The target is the bacterial tRNA (N6-threonylcarbamoyladenosine(37)-N6)-methyltransferase TrmO.

Target sequence: MTGPLRLTPVGVVRSPYKEPADLPPPAFAPRGFFERSTGTIEVRPEYAPALDRLEEYSHIVVLFQFHKAGPAKLKAVPPGETRERGIFATRSPHRPNPVGMTVLRLLRRDGAVLEVSGLDLVDGTPVLDIKPYTRRDRKSRIRTPGGPKSGRPAR

Starting minibinder: GKREISVPLKEFKPPKIGNLTLATVKDIKSPSGEPLRVFIMPLDADDPADPKEYKLIVINENTRLLAERILTKDEVKSILSKKGGTLKVIIS

Computed backbone of the complex, before any changes:
Amino acid sequence: MTGPLRLTPVGVVRSPYKEPADLPPPAFAPRGFFERSTGTIEVRPEYAPALDRLEEYSHIVVLFQFHKAGPAKLKAVPPGETRERGIFATRSPHRPNPVGMTVLRLLRRDGAVLEVSGLDLVDGTPVLDIKPYTRRDRKSRIRTPGGPKSGRPAR
Amino acid sequence: GKREISVPLKEFKPPKIGNLTLATVKDIKSPSGEPLRVFIMPLDADDPADPKEYKLIVINENTRLLAERILTKDEVKSILSKKGGTLKVIIS
């Protein structure tokens, strides 16, 4: 048996959203709202070499901690729905390991500071990992429940 | 069904009008005691420096019910300049 899982943040988010309640629910925000939402990720200086050439990618995947999440739940009703789902079938922060994922546009890198847009994270959010967003991350022909029922086949 | 509520605006915390990107009010309650949050966000992505319309969103924190209303620039300016006013919205 290995010891407990430990993740040490590699950086921190700086954003205009000071508390979780400051974030508009993404599903109800006007089109383009978050695309204009900017801020930075301040990577710890010892990890600055790990950012070399990250700016060659237009978008990055950011894994982060929902550091203000409440107690874990195993089921929740997502925003805009009326029935419960198992927590892993939601994006709720109130999950057993409060890890989140978002894709941000990388505008610029200045040393250990990344300027980003698409920002939907609270100020002070711990960043756990950063990966480039690539074409292999884009899937076509996905099925999402609650969307239009147009008869299009799922893959 | 639908109901109309009055949303108190006294702790509405806007940025300066003109370059408004987000205004919000937290820690408010409906007349029946429901906890609410309010957001005002610009709609005009093509000219973010001078939006002509805004989207108002009112969220009930307990039930996750949502009300929304489209506001003109003049309505937002009026709302943000008021002290102690209310805004009426329809929720379901």
């Amino acid at each position: 048996m290995t010891g407990p899982l430990r993740l040490t943040p590699v950086g921190v988010v700086r954003s205009p959203y000071k508390e979780p309640a400051d974030l508009p629910p993404p599903a109800f925000a006007p089109r383009g709202f978050f695309e204009r939402s900017t801020g930075t990720i301040e990577v710890r200086p010892e990890y600055a070499p790990a950012l070399d050439r990250l700016e060659e990618y237009s978008h990055i995947v950011v894994l982060f901690q929902f550091h203000k999440a409440g107690p874990a739940k195993l089921k929740a009703v997502p925003p805009g729905e009326t029935r419960e789902r198992g927590i892993f079938a939601t994006r709720s922060p109130h999950r057993p390991n409060p890890v989140g994922m978002t894709v941000l546009r990388l505008l610029r890198r200045d040393g250990a500071v990344l300027e980003v847009s698409g920002l939907d994270l609270v100020d002070g959010t711990p960043v756990l990992d950063i990966k480039p967003y690539t074409r292999r991350d884009r899937k076509s022909r996905i099925r999402t429940p609650g969307g239009p029922k147009s008869g299009r086949p799922a893959r | 069904g639908k109901r109309e509520i009055s949303v108190p605006l006294k702790e509405f915390k806007p940025p300066k009008i003109g370059n408004l990107t987000l205004a919000t009010v937290k820690d408010i309650k409906s007349p029946s005691g429901e906890p609410l949050r309010v957001f005002i966000m610009p709609l005009d992505a093509d000219d973010p420096a001078d939006p002509k319309e805004y989207k108002l969103i009112v969220i009930n924190e307990n039930t996750r019910l949502l009300a929304e209303r489209i506001l003109t620039k003049d309505e937002v300016k009026s709302i943000l300049s008021k002290k102690g006013g209310t805004l009426k919205v329809i929720i379901s």

All structures and effects described here come from computational prediction, and real binding may differ.

The first mutant combines F39->L and I57->V, and is predicted to weaken binding sharply. In the starting binder, F39 lies on a strand against the target's D22, L23, P24 and P25, while I57 on the next strand meets target F28. Both replacements are hydrophobic but smaller, so they may leave gaps. The mutant cannot be placed reliably, and the starting design remains the current lead.

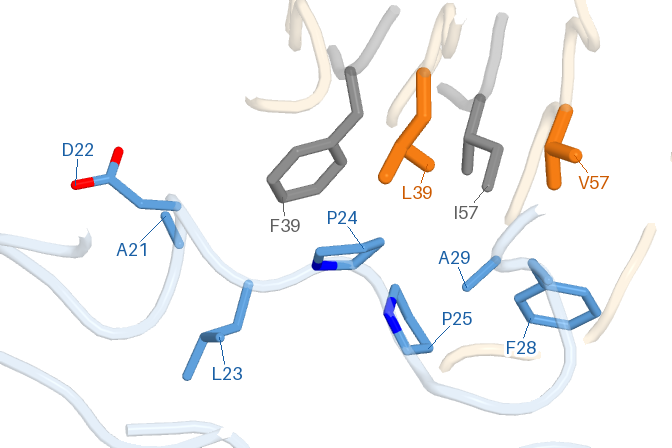
Binder F39->L and I57->V near target A21 to P25, F28 and A29, with old side chains in gray, new ones in orange and target residues in blue. The close-ups each come from a single predicted structure, whose polar contacts are dashed; the discussion ignores those that don't recur across predictions.

Pairing F39->H with M41->I is also predicted to weaken binding greatly. Binder M41 shares a strand with F39 and nestles among the target's P24, A29, P30 and F33. Histidine is more polar than phenylalanine, and branched isoleucine lacks methionine's flexible reach. Either could spoil the fit, but no dependable model of the complex shows how.

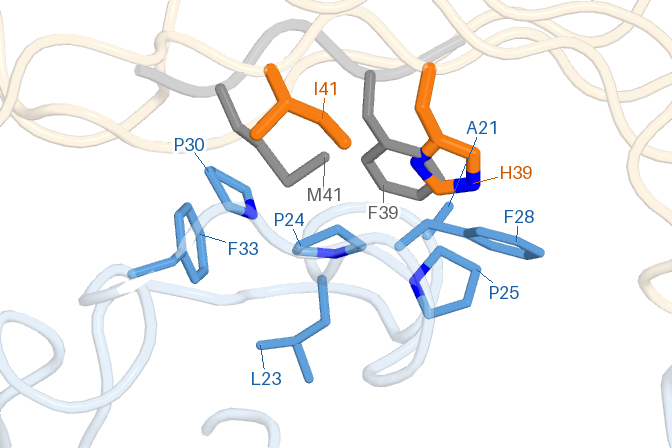
Binder F39->H and M41->I beside target residues including P24, P25, P30 and F33.

On its own, M41->Y is predicted to weaken binding severely. The mutant's position on the target is uncertain, but a rigid tyrosine ring is plausibly too bulky for the space methionine fills between target P24, P30 and F33.

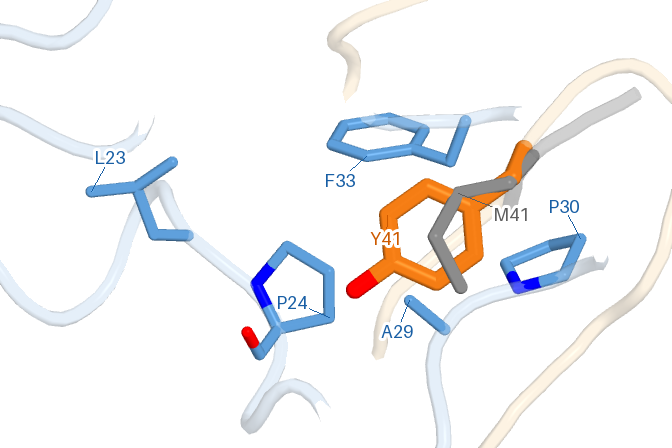
Binder M41->Y with target L23, P24, A29, P30 and F33.

With M41->I and K55->R together, binding is predicted to weaken. In the current lead, strand residue K55 hydrogen bonds to the backbone of target F28 and rests against target P30. Arginine can also donate hydrogen bonds, but its broader tip may fit differently. The new contacts are unresolved, and neither mutation can be singled out.

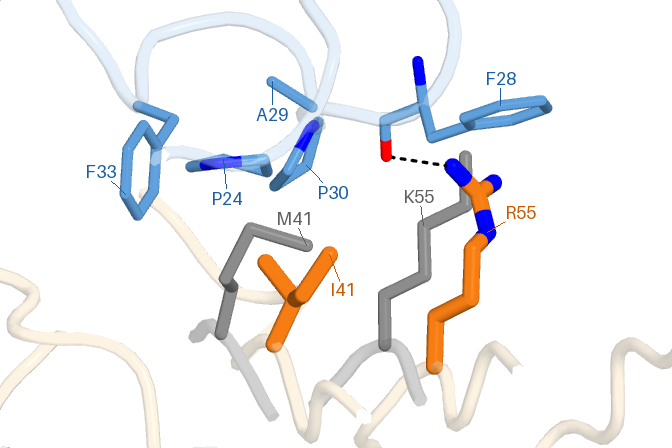
Binder M41->I and K55->R near target P24, F28, A29, P30 and F33.

A mutant carrying M41->Q and L66->V is predicted to weaken binding substantially. Glutamine would bring a polar amide into methionine's nonpolar surroundings, and valine shortens a binder strand residue that leans on target F28. Both explanations are tentative, since the complex is not modelled with confidence.

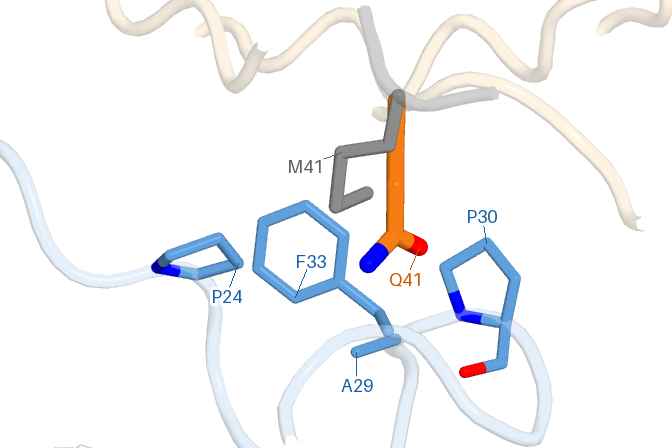
Binder M41->Q, laid onto the earlier design's pose, with target P24, A29, P30 and F33.

The mutation L66->Y is predicted to weaken binding. Tyrosine keeps leucine's contact with target F28 and also reaches target G80, but binder F39 loses touch with target D22. The larger ring may shift the binder enough to outweigh its extra reach.

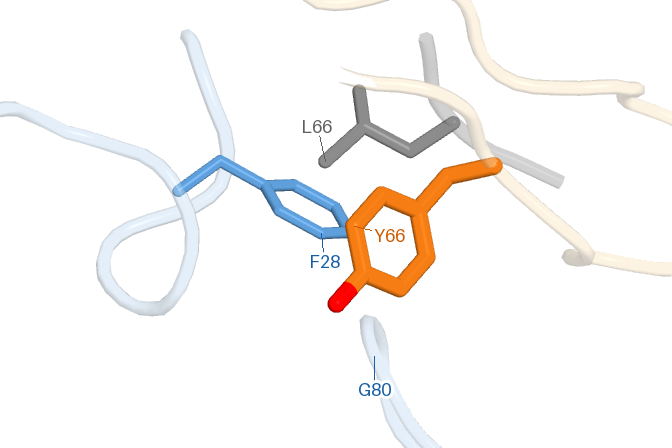
Binder L66->Y beside target F28 and G80.

For R37->F, the prediction is much weaker binding. Binder R37, on the same strand as F39, lies against target A21 and hydrogen bonds to its backbone. A phenylalanine side chain cannot make that bond, which may contribute, although the mutant has no trustworthy placement to confirm it.

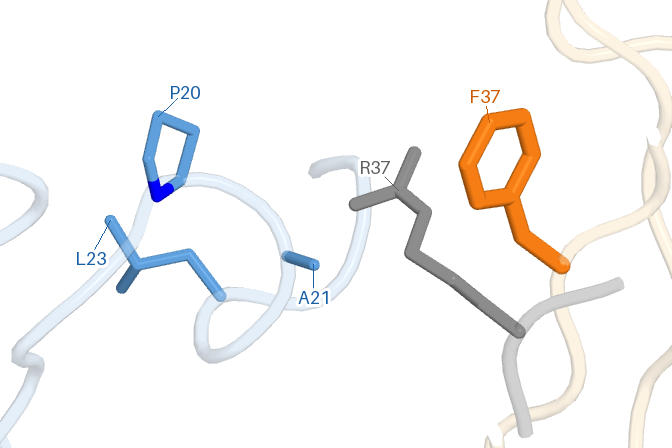
Binder R37->F near target P20, A21 and L23.

F39->W is predicted to weaken binding. Tryptophan still covers target L23, P24 and P25 and adds a hydrogen bond to the backbone of target A21, but gives up the contact with target D22. This surface seems to suit the shape of phenylalanine better, even with an extra hydrogen bond on offer.

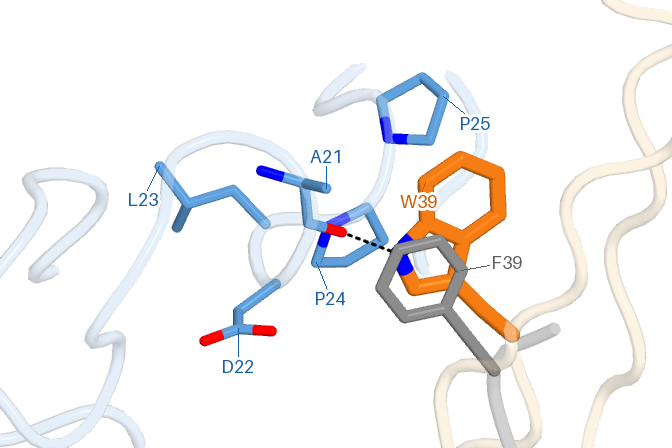
Binder F39->W against target A21 to P25.

Together, L43->F and I57->M are predicted to weaken binding. In the current lead, loop residue L43 touches target P30 and I57 touches target F28. Both replacements stay hydrophobic, which points to shape as a possible problem, but their contacts cannot be read reliably and either could be responsible.

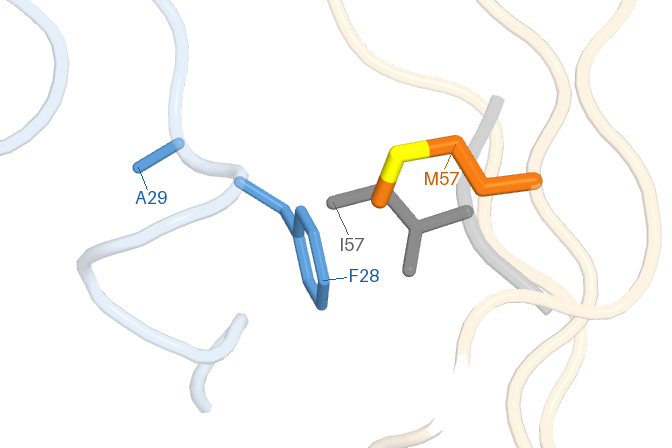
Binder I57->M beside target F28 and A29.

With L9->I, binding is expected to weaken. L9 sits in a binder loop with no consistent contact with the target, and the mutant's docking is uncertain. The contacts do not explain this result.

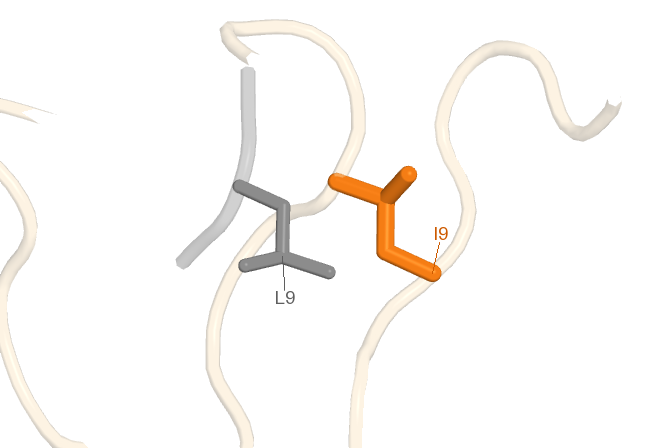
Binder L9->I, with no target residue close enough to be drawn.

I17->V is predicted to strengthen binding, and this mutant becomes the current lead. Neither side chain at this strand position makes a lasting contact with the target, but elsewhere binder T63 now meets target P79. The effect appears indirect, perhaps a small change in how the binder settles.

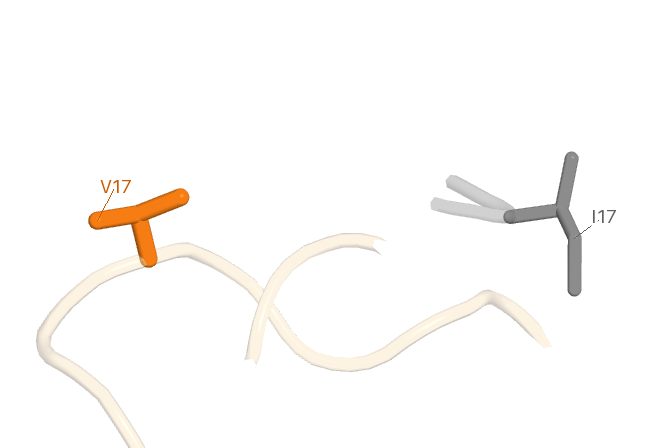
Binder I17->V, with the old binder laid onto the new pose and no target residue close enough to be drawn.

Adding R37->P and F39->V is predicted to weaken binding drastically. In the current lead, R37 rests on target A21 and F39 spans target A21 to P25. Proline tends to disrupt a strand, and valine could cover little of the surface that the ring does. No reliable complex emerges to separate these possibilities.

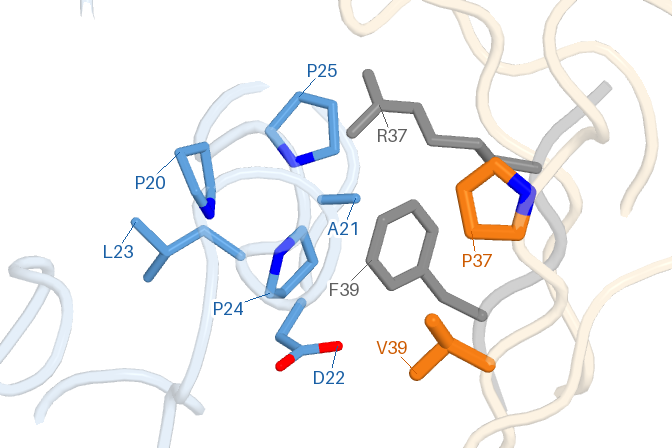
Binder R37->P and F39->V, laid onto the earlier design's pose, with target P20 to P25.

The mutation L65->I is predicted to weaken binding greatly. Binder L65 reaches from a loop to the ring of target F28. Isoleucine is the same size but branches closer to the backbone, so it might disturb the loop or miss the ring, though where the mutant sits remains unclear.

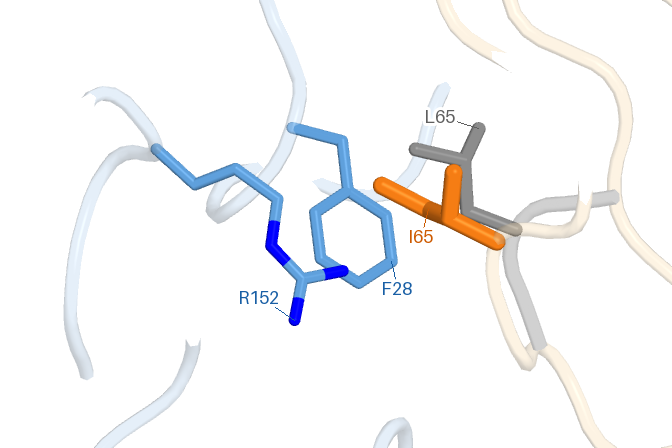
Binder L65->I near target F28 and R152.

T63->N leaves predicted binding about the same, and is not carried forward. At this binder loop position, asparagine touches target P25 and P79 just as threonine does, suggesting that either small polar side chain will serve.

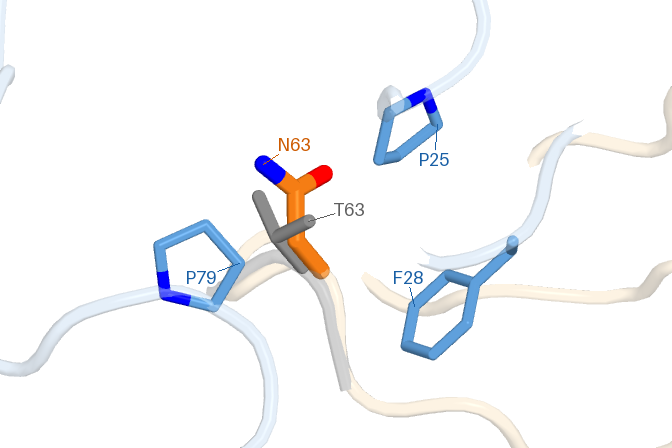
Binder T63->N with target P25, F28 and P79.

Combining P15->I with L22->M is predicted to strengthen binding, and both join V17 in the current lead. Binder P15 had no stable partner, whereas isoleucine at this strand position meets target P16 and D22. On another strand, binder M22 keeps leucine's contacts with target P24 and F33 but loses target Y17. Elsewhere, binder K13 gains salt bridges to target E19 and D22, and binder V17 reaches target P16. Removing the proline may let its strand lie closer to the target, but the two mutations are not tested separately.

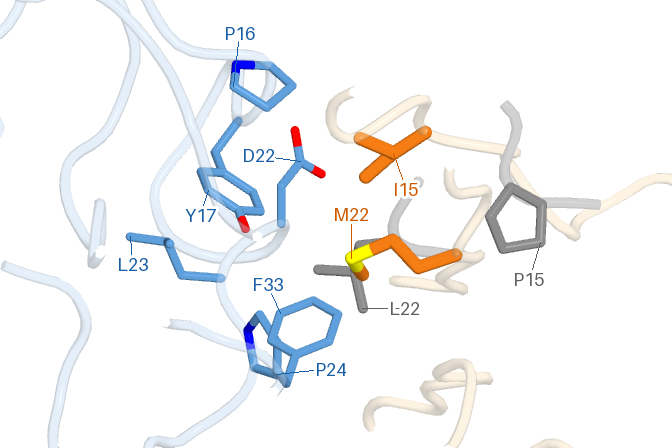
Binder P15->I and L22->M with target P16, Y17, D22, L23, P24 and F33.

With K55->L, binding is predicted to strengthen, and the mutation is kept. In the lead it was made from, K55 no longer shows its hydrogen bond to target F28 and only rests on target P30. Leucine preserves that contact without a charge, which probably suits the nonpolar proline ring. The gain comes even though binder I57 loses contact with target F28.

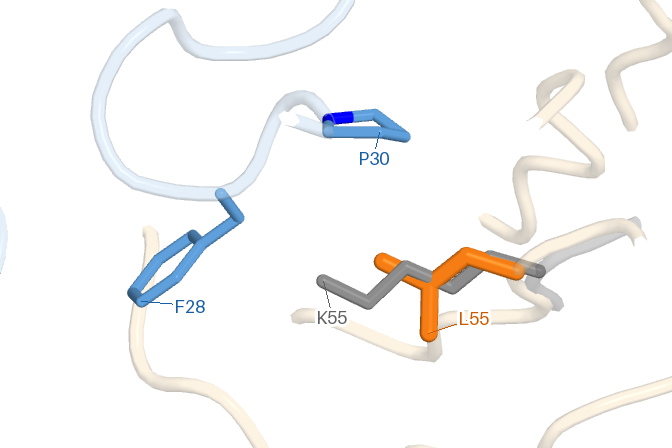
Binder K55->L beside target F28 and P30.

The best design overall carries P15->I, I17->V, L22->M and K55->L. It is predicted to bind far more strongly than the starting design, with a confidently modelled interface.

Final minibinder: GKREISVPLKEFKPIKVGNLTMATVKDIKSPSGEPLRVFIMPLDADDPADPKEYLLIVINENTRLLAERILTKDEVKSILSKKGGTLKVIIS

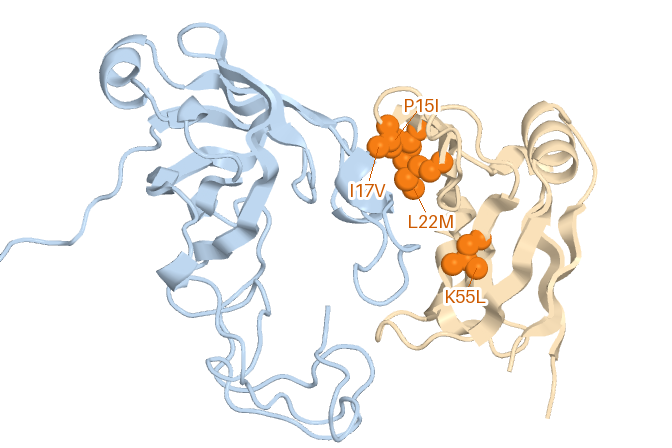
The whole final complex, with the target in pale blue, the binder in pale orange and the side chains that differ from the start as orange spheres.

The predictions favor a binder that covers the target's proline-rich stretch from L23 to F33 with closely fitting hydrophobic side chains. At the centre, they prefer phenylalanine at binder position 39, over target L23, P24 and P25, and flexible methionine at 41, among target P24, A29, P30 and F33. Around these, binder M22 meets target P24 and F33, binder L43 and L55 meet target P30, and binder I59 and L65 meet target F28. Binder position 63, near target P25 and P79, accepts threonine or asparagine.

Beside this patch, the favored design places nonpolar I15 and V17 against target P16 and Y17, and offers the target's acidic residues positive partners: binder K13 pairs with target E19 and D22, and binder K26 with target E19. The backbone of binder P42 and L43 hydrogen bonds to target R36.

The predictions argue against large aromatic replacements at binder positions 37, 41 and 66, tryptophan at 39, and isoleucine for leucine at 9 or 65. Smaller or more polar residues at 39, and branched or polar ones at 41, also look best avoided, though they appear only alongside other mutations.